# Editing a minibinder against a Brachybacterium polyketide cyclase

The target is a polyketide cyclase from Brachybacterium, or possibly one domain of it.

Target sequence: MSLPPVLVRLFDAENRRDWSDLAALLHPDVEWTVVPSQRGRSVGIAAYLERLEGAYSESGGTTLKVRHVIRGGDDLTATELVDQDGGVSLEVFQLEDGRVRRTWEYLFHAPVQEISAGDELPAAPG

Starting binder sequence: SSSETKFIYKLAQALVEDIILFAKLLKENGDDDELEEDIRNAVKLLKFGVNYAKDDPEFRKKYSSLIDKHSDEFSEIYEKYFN

The predicted pose of the binder on its target:
């Protein structure tokens, strides 16, 4: 299942720090919720951009790749995002009228379980 | 297991915990259309993720353990939201 075109453009705009292009992809009433570590919610395009710009001003110039995509019914899409440093986050997007209406962001905290295809091998027999 | 199975399980875990929390808040604070919608969206995505990974034995074992861990909270939620 491929990433919806609006999300392709969203991540591309984010990686280019083109906030004008990114804003055009957001519903006017867009909501961004960070869970479970934070129960805060931003509402509206301005708040969304302020939070996003703030994250990059503190974190520097990382870029995001989409590693896994799961599309749900009724315009829901879950993505596993990986930054250049190997940080992993999970974001769920709800689309409405071809724009991002809601996001839920899950940050994995300490103790952070490593996610690896090779971790299922016994590290050493015995 | 595959990196996909670990991703889907982490998604399922986060969704189950959110559903339980939001349902508890809804019950304690009364009607809230936004919370109700958030629960229903989380349920939709959880059903999709479970259906996507249901044939993976490792996912089934982990997910079953997750639901068993929250069985008291989840029984009431299941009747209302998982029809």
């Amino acid at each position: 299942m491929s990433l919806p075109p609006v999300l392709v453009r969203l991540f591309d705009a984010e990686n280019r720090r083109d906030w004008s292009d990114l804003a055009a992809l957001l519903h006017p009433d867009v909501e961004w919720t960070v869970v479970p570590s934070q129960r805060g919610r931003s509402v509206g395009i301005a708040a969304y951009l302020e939070r996003l710009e703030g994250a990059y001003s503190e974190s520097g110039g990382t870029t995001l790749k989409v590693r896994h995509v799961i599309r749900g019914g009724d315009d829901l899409t879950a993505t596993e995002l990986v930054d250049q440093d190997g940080g992993v986050s999970l974001e769920v997007f709800q689309l409405e009228d071809g724009r991002v209406r809601r996001t839920w962001e899950y940050l994995f905290h300490a103790p952070v379980q490593e996610i690896s295809a090779g971790d299922e091998l016994p590290a050493a027999p015995g | 297991s595959s990196s996909e199975t670990k991703f889907i399980y982490k998604l399922a875990q986060a969704l189950v915990e959110d559903i339980i929390l939001f349902a508890k808040l809804l019950k304690e604070n009364g009607d809230d259309d936004e919370l109700e919608e958030d629960i229903r969206n989380a349920v939709k995505l959880l059903k999709f993720g479970v259906n996507y990974a249901k044939d993976d034995p490792e996912f089934r074992k982990k997910y079953s353990s997750l639901i068993d861990k929250h069985s008291d909270e989840f029984s009431e939620i299941y009747e209302k939201y998982f029809n």

Every structure and every change in binding described here is a computed prediction, not a measurement.

## 1. L15I+F48W

The binder's Leu15, in helix 1, grazes target Tyr106, and its Phe48, in helix 2, rests on target Ile70, Arg71 and Gly72. Is predicted binding gained or reduced with L15I+F48W?

Neither; it is about the same, and the starting design remains the baseline. The binder shifts, Ile15 settles against Tyr106, and Trp48 extends its reach to target Leu76, Thr77 and Ala78. Broader contact evidently need not bring a gain.

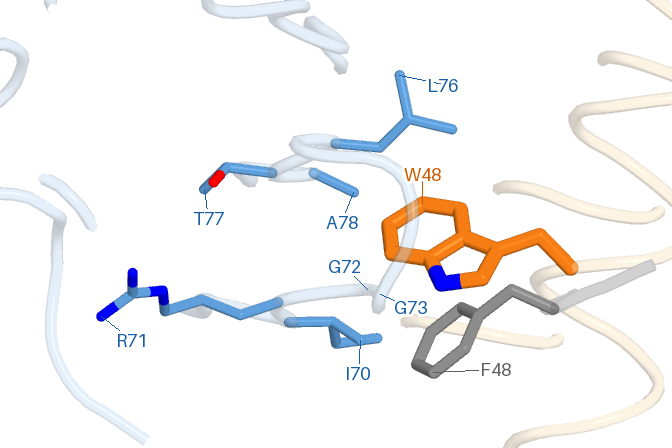
F48W beside target Ile70, Gly72 and Leu76, with the old side chain in gray, the new one in orange and target residues in blue. Dashes in these pictures mark polar contacts in a single prediction; the discussion ignores those that don't recur across predictions.

## 2. Q13R

The binder's Gln13, in helix 1, has no lasting contact with the target. Does Q13R help or harm predicted binding?

Neither, really, so the baseline stands. The binder moves, but Arg13 finds no steady partner either, which may be why the added charge matters little.

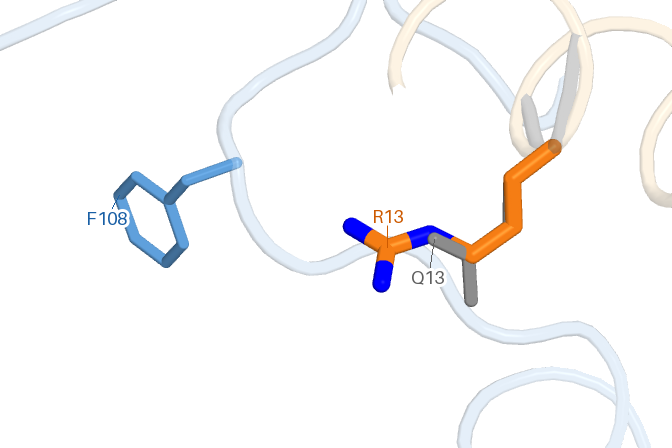
Q13R near target Phe108, with the old binder laid onto the new pose.

## 3. L11R

The binder's Leu11, in helix 1, lies against target Leu90. How does L11R stack up against the baseline on predicted binding?

Far behind it. The mutant cannot be placed on the target with confidence, so its contacts are unknown. A long, charged side chain is probably costly to bury against this hydrophobic patch.

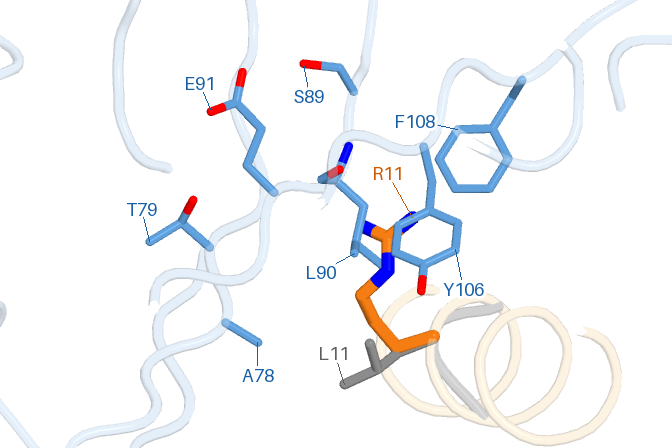
L11R near target Ala78, Leu90 and Tyr106, with the mutant laid onto the earlier design's pose.

## 4. Y52A

The binder's Tyr52, in helix 2, makes no consistent contact with the target. Is Y52A predicted to make the binder bind better?

Yes, and this mutant becomes the baseline. Ala52 brushes target Ile70, while the binder repositions and its Phe48 leaves that residue. Removing a bulky ring may let the helices seat more comfortably, though the contacts alone do not explain the gain.

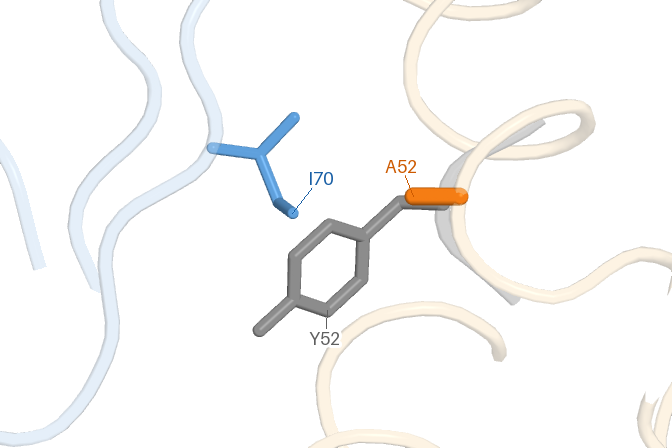
Y52A beside target Ile70.

## 5. E4F+K10N+F48M

In the binder's helix 1, Glu4 skims target His68 and Ile70, and Lys10 skims target Phe108. In helix 2, Phe48 covers target Arg71, Gly72 and Gly73. Is E4F+K10N+F48M a weaker or stronger predicted partner?

Stronger, it appears, and all three edits enter the baseline. Phe4 sits against His68. Asn10 lightly meets target Leu90, His109 and Val112, and Met48 lightly meets Ile70, Arg71 and Gly72. An aromatic ring plausibly suits the histidine, but no edit can be credited alone.

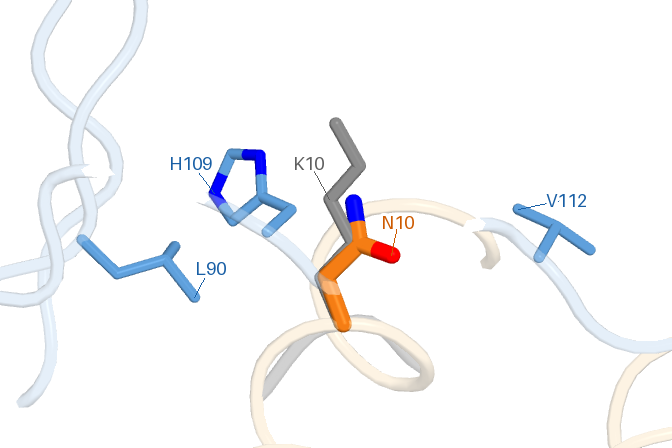
K10N near target Leu90, His109 and Val112, with the old binder laid onto the new pose.

## 6. Q13R

In the current baseline, the binder's Gln13 grazes target Pro111 and Gln113. Is predicted binding gained or reduced with Q13R here?

Reduced, so the edit is dropped. Arg13 only brushes target Ile115. The binder moves, gaining a salt bridge from its Asp38 to target Arg41, but its Phe7 leaves target Ala78 and its Asn41 leaves target Leu76. Since this edit was neutral earlier, its cost seems to depend on the surrounding design.

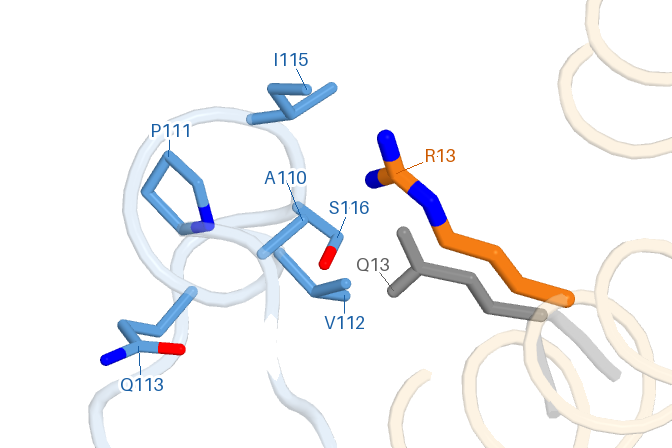
Q13R near target Pro111, Gln113 and Ile115.

## 7. A52W

The binder's Ala52 just reaches target Ile70. Does A52W help or harm predicted binding?

It harms it greatly. The binder is displaced, and Trp52 lies against target Met1 instead. Alanine has now outdone both tyrosine and tryptophan, suggesting that large rings fit poorly here.

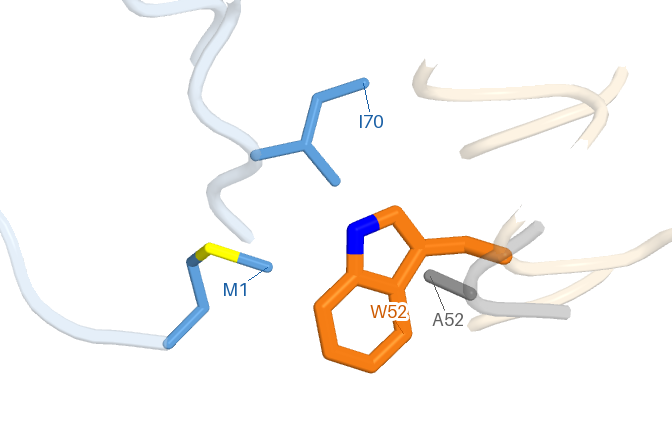
A52W with target Met1 and Ile70.

## 8. N41Q+G49Y

In the binder's helix 2, Asn41 rests on target Leu76 and Gly49 skims target Ile70. How does N41Q+G49Y compare with the baseline on predicted binding?

It falls far behind, and no reliable bound arrangement emerges. Tyrosine may be too large for the space a glycine occupied, but the longer Gln41 could also be responsible.

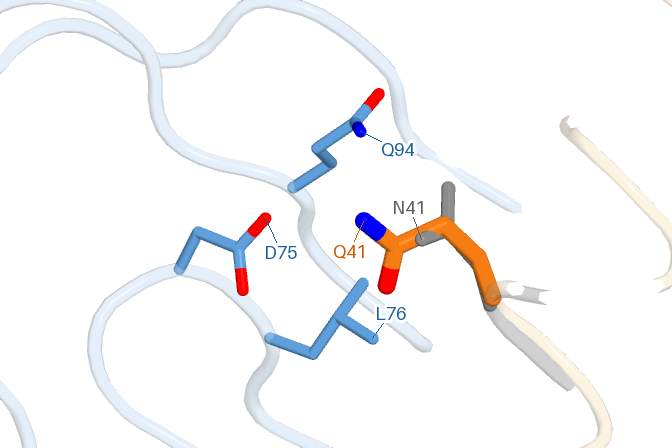
N41Q near target Asp75, Leu76 and Gln94, with the mutant laid onto the earlier design's pose.

## 9. Q13F

The binder's Gln13 still lightly touches target Pro111 and Gln113. Is Q13F expected to improve binding?

No, predicted binding is far worse. Phe13 finds no lasting partner. The binder's Phe4 gains target Ile70, but its Phe7 and Leu11 lose target Ala78, and its Ala14 loses target Tyr106. The edit seems to unseat helix 1, although the contacts do not show why.

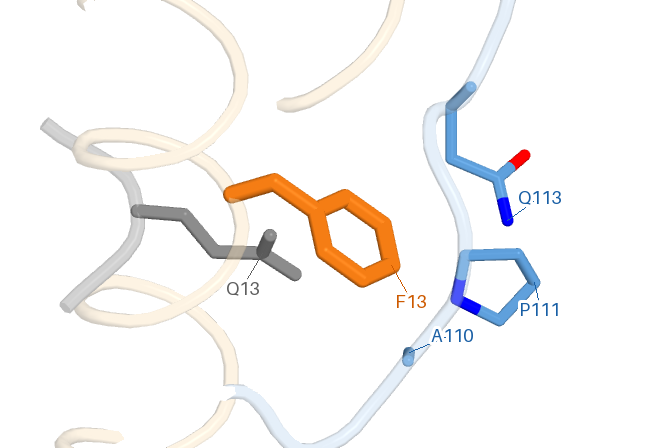
Q13F near target Ala110, Pro111 and Gln113.

## 10. A14Y+F22L

In the binder's helix 1, Ala14 sits against target Tyr106 and Phe22 grazes target Gln38. Is A14Y+F22L a weaker or stronger predicted partner?

Weaker, it appears. Tyr14 spreads over target Leu90, Tyr106 and Phe108, and Leu22 meets target Ser37. The binder shifts and picks up contacts elsewhere, but its Asp18 loses a hydrogen bond to Tyr106 and its Leu11 leaves target Ala78. The larger residue at 14 may prop the helix out of place, though neither edit is tested alone.

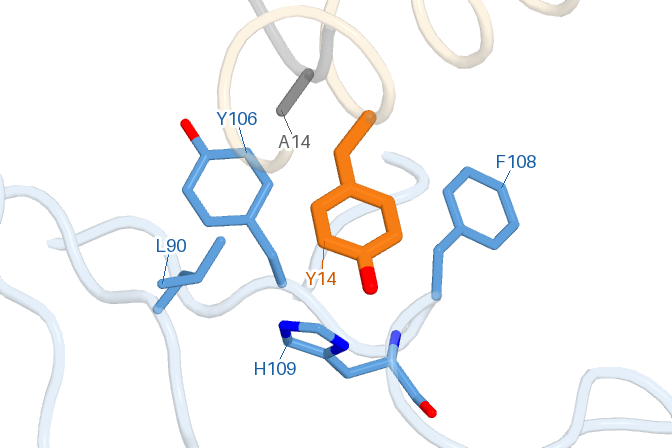
A14Y among target Leu90, Tyr106 and Phe108.

## 11. F7I

The binder's Phe7, in helix 1, spans the target's strands at His68, Val69, Ile70, Ala78, Thr79, Glu80 and Leu90. Is predicted binding gained or reduced with F7I?

Sharply reduced. The binder adopts a different placement, with Ile7 against Glu80, Leu90 and target Phe108. Isoleucine is hydrophobic too, so the loss suggests that this site needs the ring's broad, flat shape.

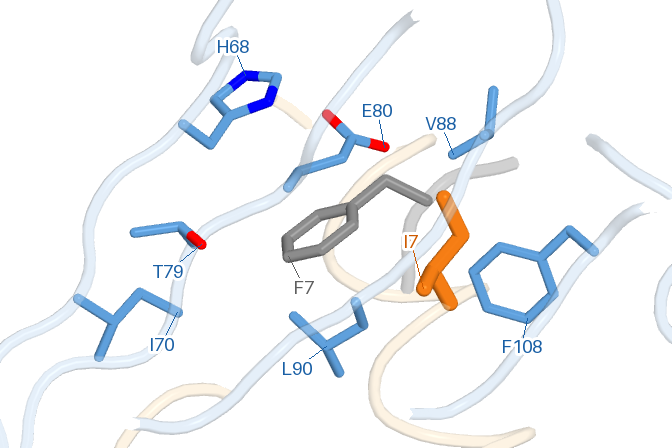
F7I with target His68, Ile70, Glu80, Leu90 and Phe108.

## 12. L45Q

The binder's Leu45, in helix 2, contacts target Ala78 and Val92. Does L45Q help or harm predicted binding?

It helps, and Gln45 joins the baseline. It keeps Val92, reaches target Trp104 and hydrogen-bonds to target Tyr106. As the binder adjusts, its Asp18 gives up its own bond to Tyr106, while its Leu11 moves from Ala78 to that tyrosine. Glutamine likely suits this spot because its stem can lie along nonpolar neighbours while its amide meets the tyrosine hydroxyl.

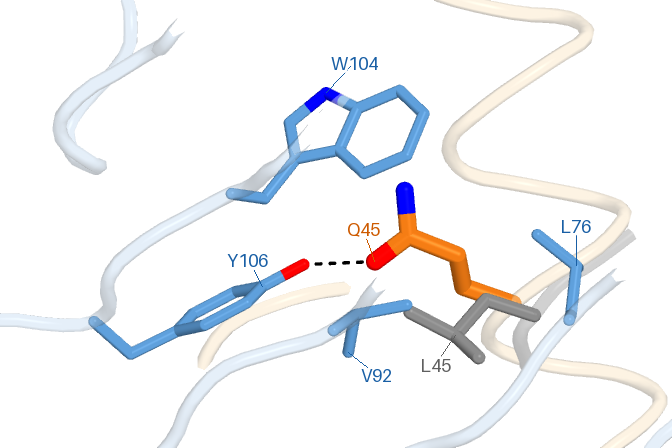
L45Q among target Val92, Trp104 and Tyr106, with the old binder laid onto the new pose.

## 13. T5I+L11F+E37H

In the binder's helix 1, Thr5 has no steady partner and Leu11 rests on target Tyr106. Its Glu37, in helix 2, forms a salt bridge with target Arg102. How does T5I+L11F+E37H stack up against the baseline on predicted binding?

Far behind it. Ile5 and His37 make no lasting target contact, so the salt bridge is gone. Phe11 reaches target Ile70, Ala78, Leu90, Val92 and Tyr106, but the binder shifts, and its Phe4, Phe7 and Ala14 each lose an interaction. Crowding at 11, the lost charge pair, or both may be to blame.

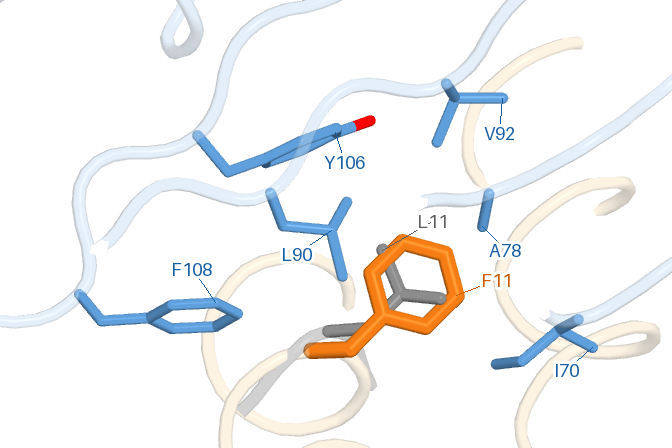
L11F among target Ile70, Ala78, Leu90, Val92 and Tyr106.

## 14. L15I+L25Q

In the binder's helix 1, Leu15 now lies against target Tyr106, while Leu25 has no consistent target contact. Is L15I+L25Q predicted to bind better?

Yes, and both edits are carried forward. Ile15 stays on Tyr106, and Gln25 brushes target Gln38. A polar residue may suit this edge of the interface, but such small contact changes neither explain the gain nor reveal which edit supplies it.

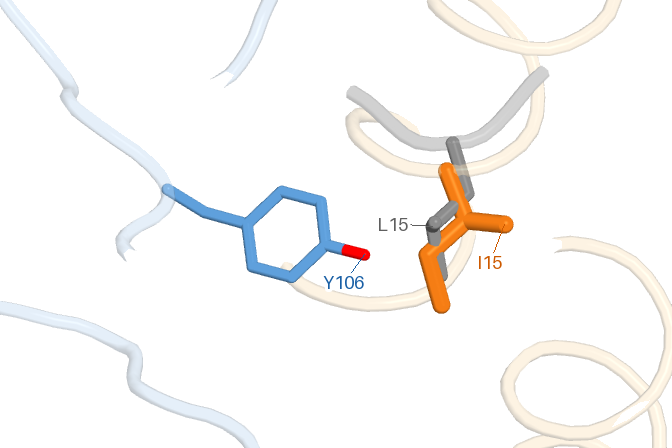
L15I beside target Tyr106.

## 15. F7Y+E34H+D38N

The binder's Phe7 covers target His68, Ile70, Ala78, Thr79, Glu80 and Leu90. In helix 2, its Glu34 grazes target Arg41 and its Asp38 forms a salt bridge with that arginine. Is F7Y+E34H+D38N a weaker or stronger predicted partner?

Much weaker, it appears. Tyr7 retains only Glu80, His34 and Asn38 have no steady partners, and the binder's Phe4 loses a backbone hydrogen bond to His68. The added hydroxyl may fit poorly, and removing the acids leaves Arg41 without its charge partners. Either could account for the loss.

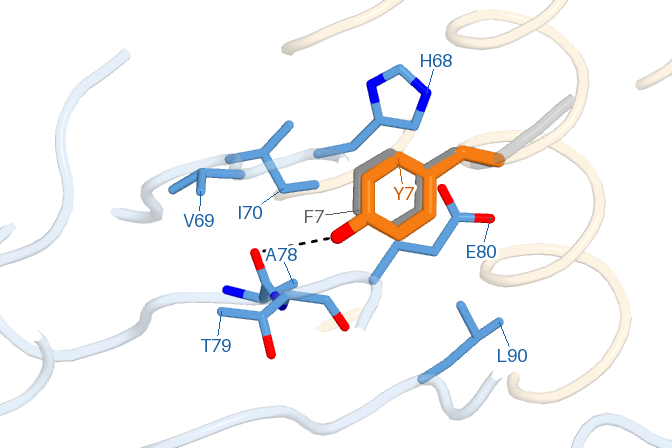
F7Y with target His68, Ile70, Ala78, Glu80 and Leu90.

## 16. A14K+Q25N+K44Y

The binder's Ala14 sits on target Tyr106, and its Gln25 skims target Gln38. Its Lys44, in helix 2, lies along target Leu76 and forms a salt bridge with target Asp75. Is predicted binding gained or reduced with A14K+Q25N+K44Y?

Greatly reduced. Lys14 meets target Phe108 instead of Tyr106, Asn25 still skims Gln38, and Tyr44 keeps Leu76 but cannot form the salt bridge. The binder moves, breaking hydrogen bonds from its Phe4 to target His68 and its Asp18 to target Ser37. Bulk at 14 and lost charge at 44 are both plausible causes.

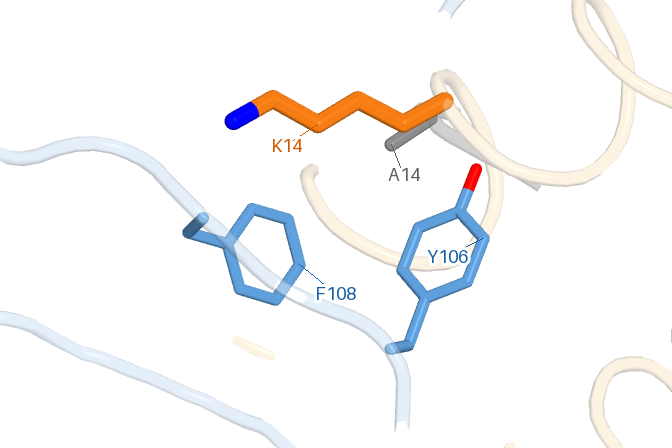
A14K near target Tyr106 and Phe108, with the old binder laid onto the new pose.

## 17. N10F+Q45V

The binder's Asn10 rests against target Phe108. Its Gln45 contacts target Val92 and Trp104 and hydrogen-bonds to target Tyr106. Does N10F+Q45V help or harm predicted binding?

It harms it badly. Phe10 stays on Phe108, while Val45 keeps only Val92. Valine is short and has no amide, which fits the earlier advantage of glutamine over leucine, though Phe10 may also contribute.

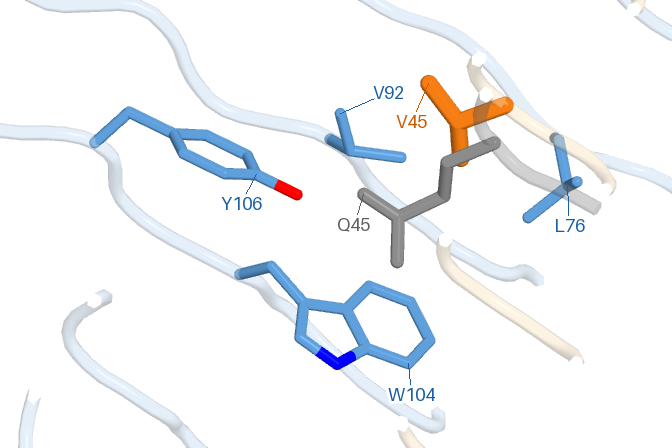
Q45V among target Val92, Trp104 and Tyr106.

## What this target wants from a binder

The best design is mutant 14, which carries E4F+K10N+L15I+L25Q+L45Q+F48M+Y52A. It is predicted to bind far better than the starting design, with a confidently modelled interface.

Final binder sequence: SSSFTKFIYNLAQAIVEDIILFAKQLKENGDDDELEEDIRNAVKQLKMGVNAAKDDPEFRKKYSSLIDKHSDEFSEIYEKYFN

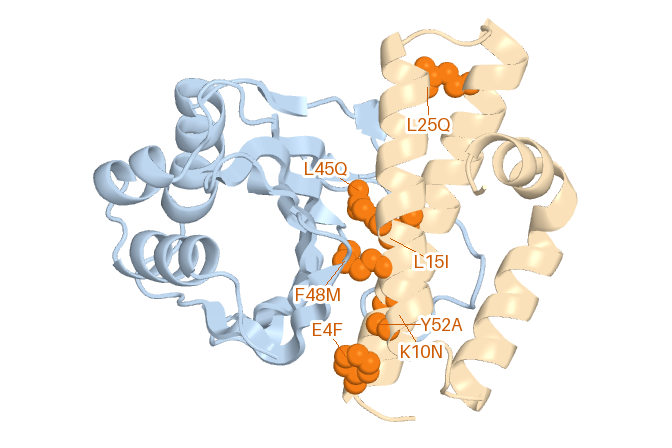
The whole final complex, with the target in pale blue, the binder in pale orange and side chains that differ from the start as orange spheres.

The predictions favor two helices laid across the target's strands. In binder helix 1, Phe7 makes the broadest contact, and its flat, nonpolar ring appears hard to replace. Binder Phe4 and Ile8 help cover target His68 and Ile70. Binder positions 11, 14 and 15 gather around target Tyr106, where the favored design has leucine, a small alanine and isoleucine. Binder Asp18 hydrogen-bonds to target Ser37.

In binder helix 2, the clearest single-edit gains come from glutamine at 45, which hydrogen-bonds to target Tyr106, and alanine at 52, beside target Ile70. Binder Met48 adds nonpolar contact nearby. Salt bridges join binder Glu37, Asp38 and Lys44 to target Arg102, Arg41 and Asp75, respectively. These look worth keeping, although each was removed only alongside other edits.

The predictions disfavor isoleucine at binder position 7, arginine at 11, large rings at 52, and phenylalanine or, in some settings, arginine at 13. Combined edits also caution against bulk at 11, 14 and 49. Overall, they favor side chains that preserve the seating of both helices over larger ones that merely touch more of the target.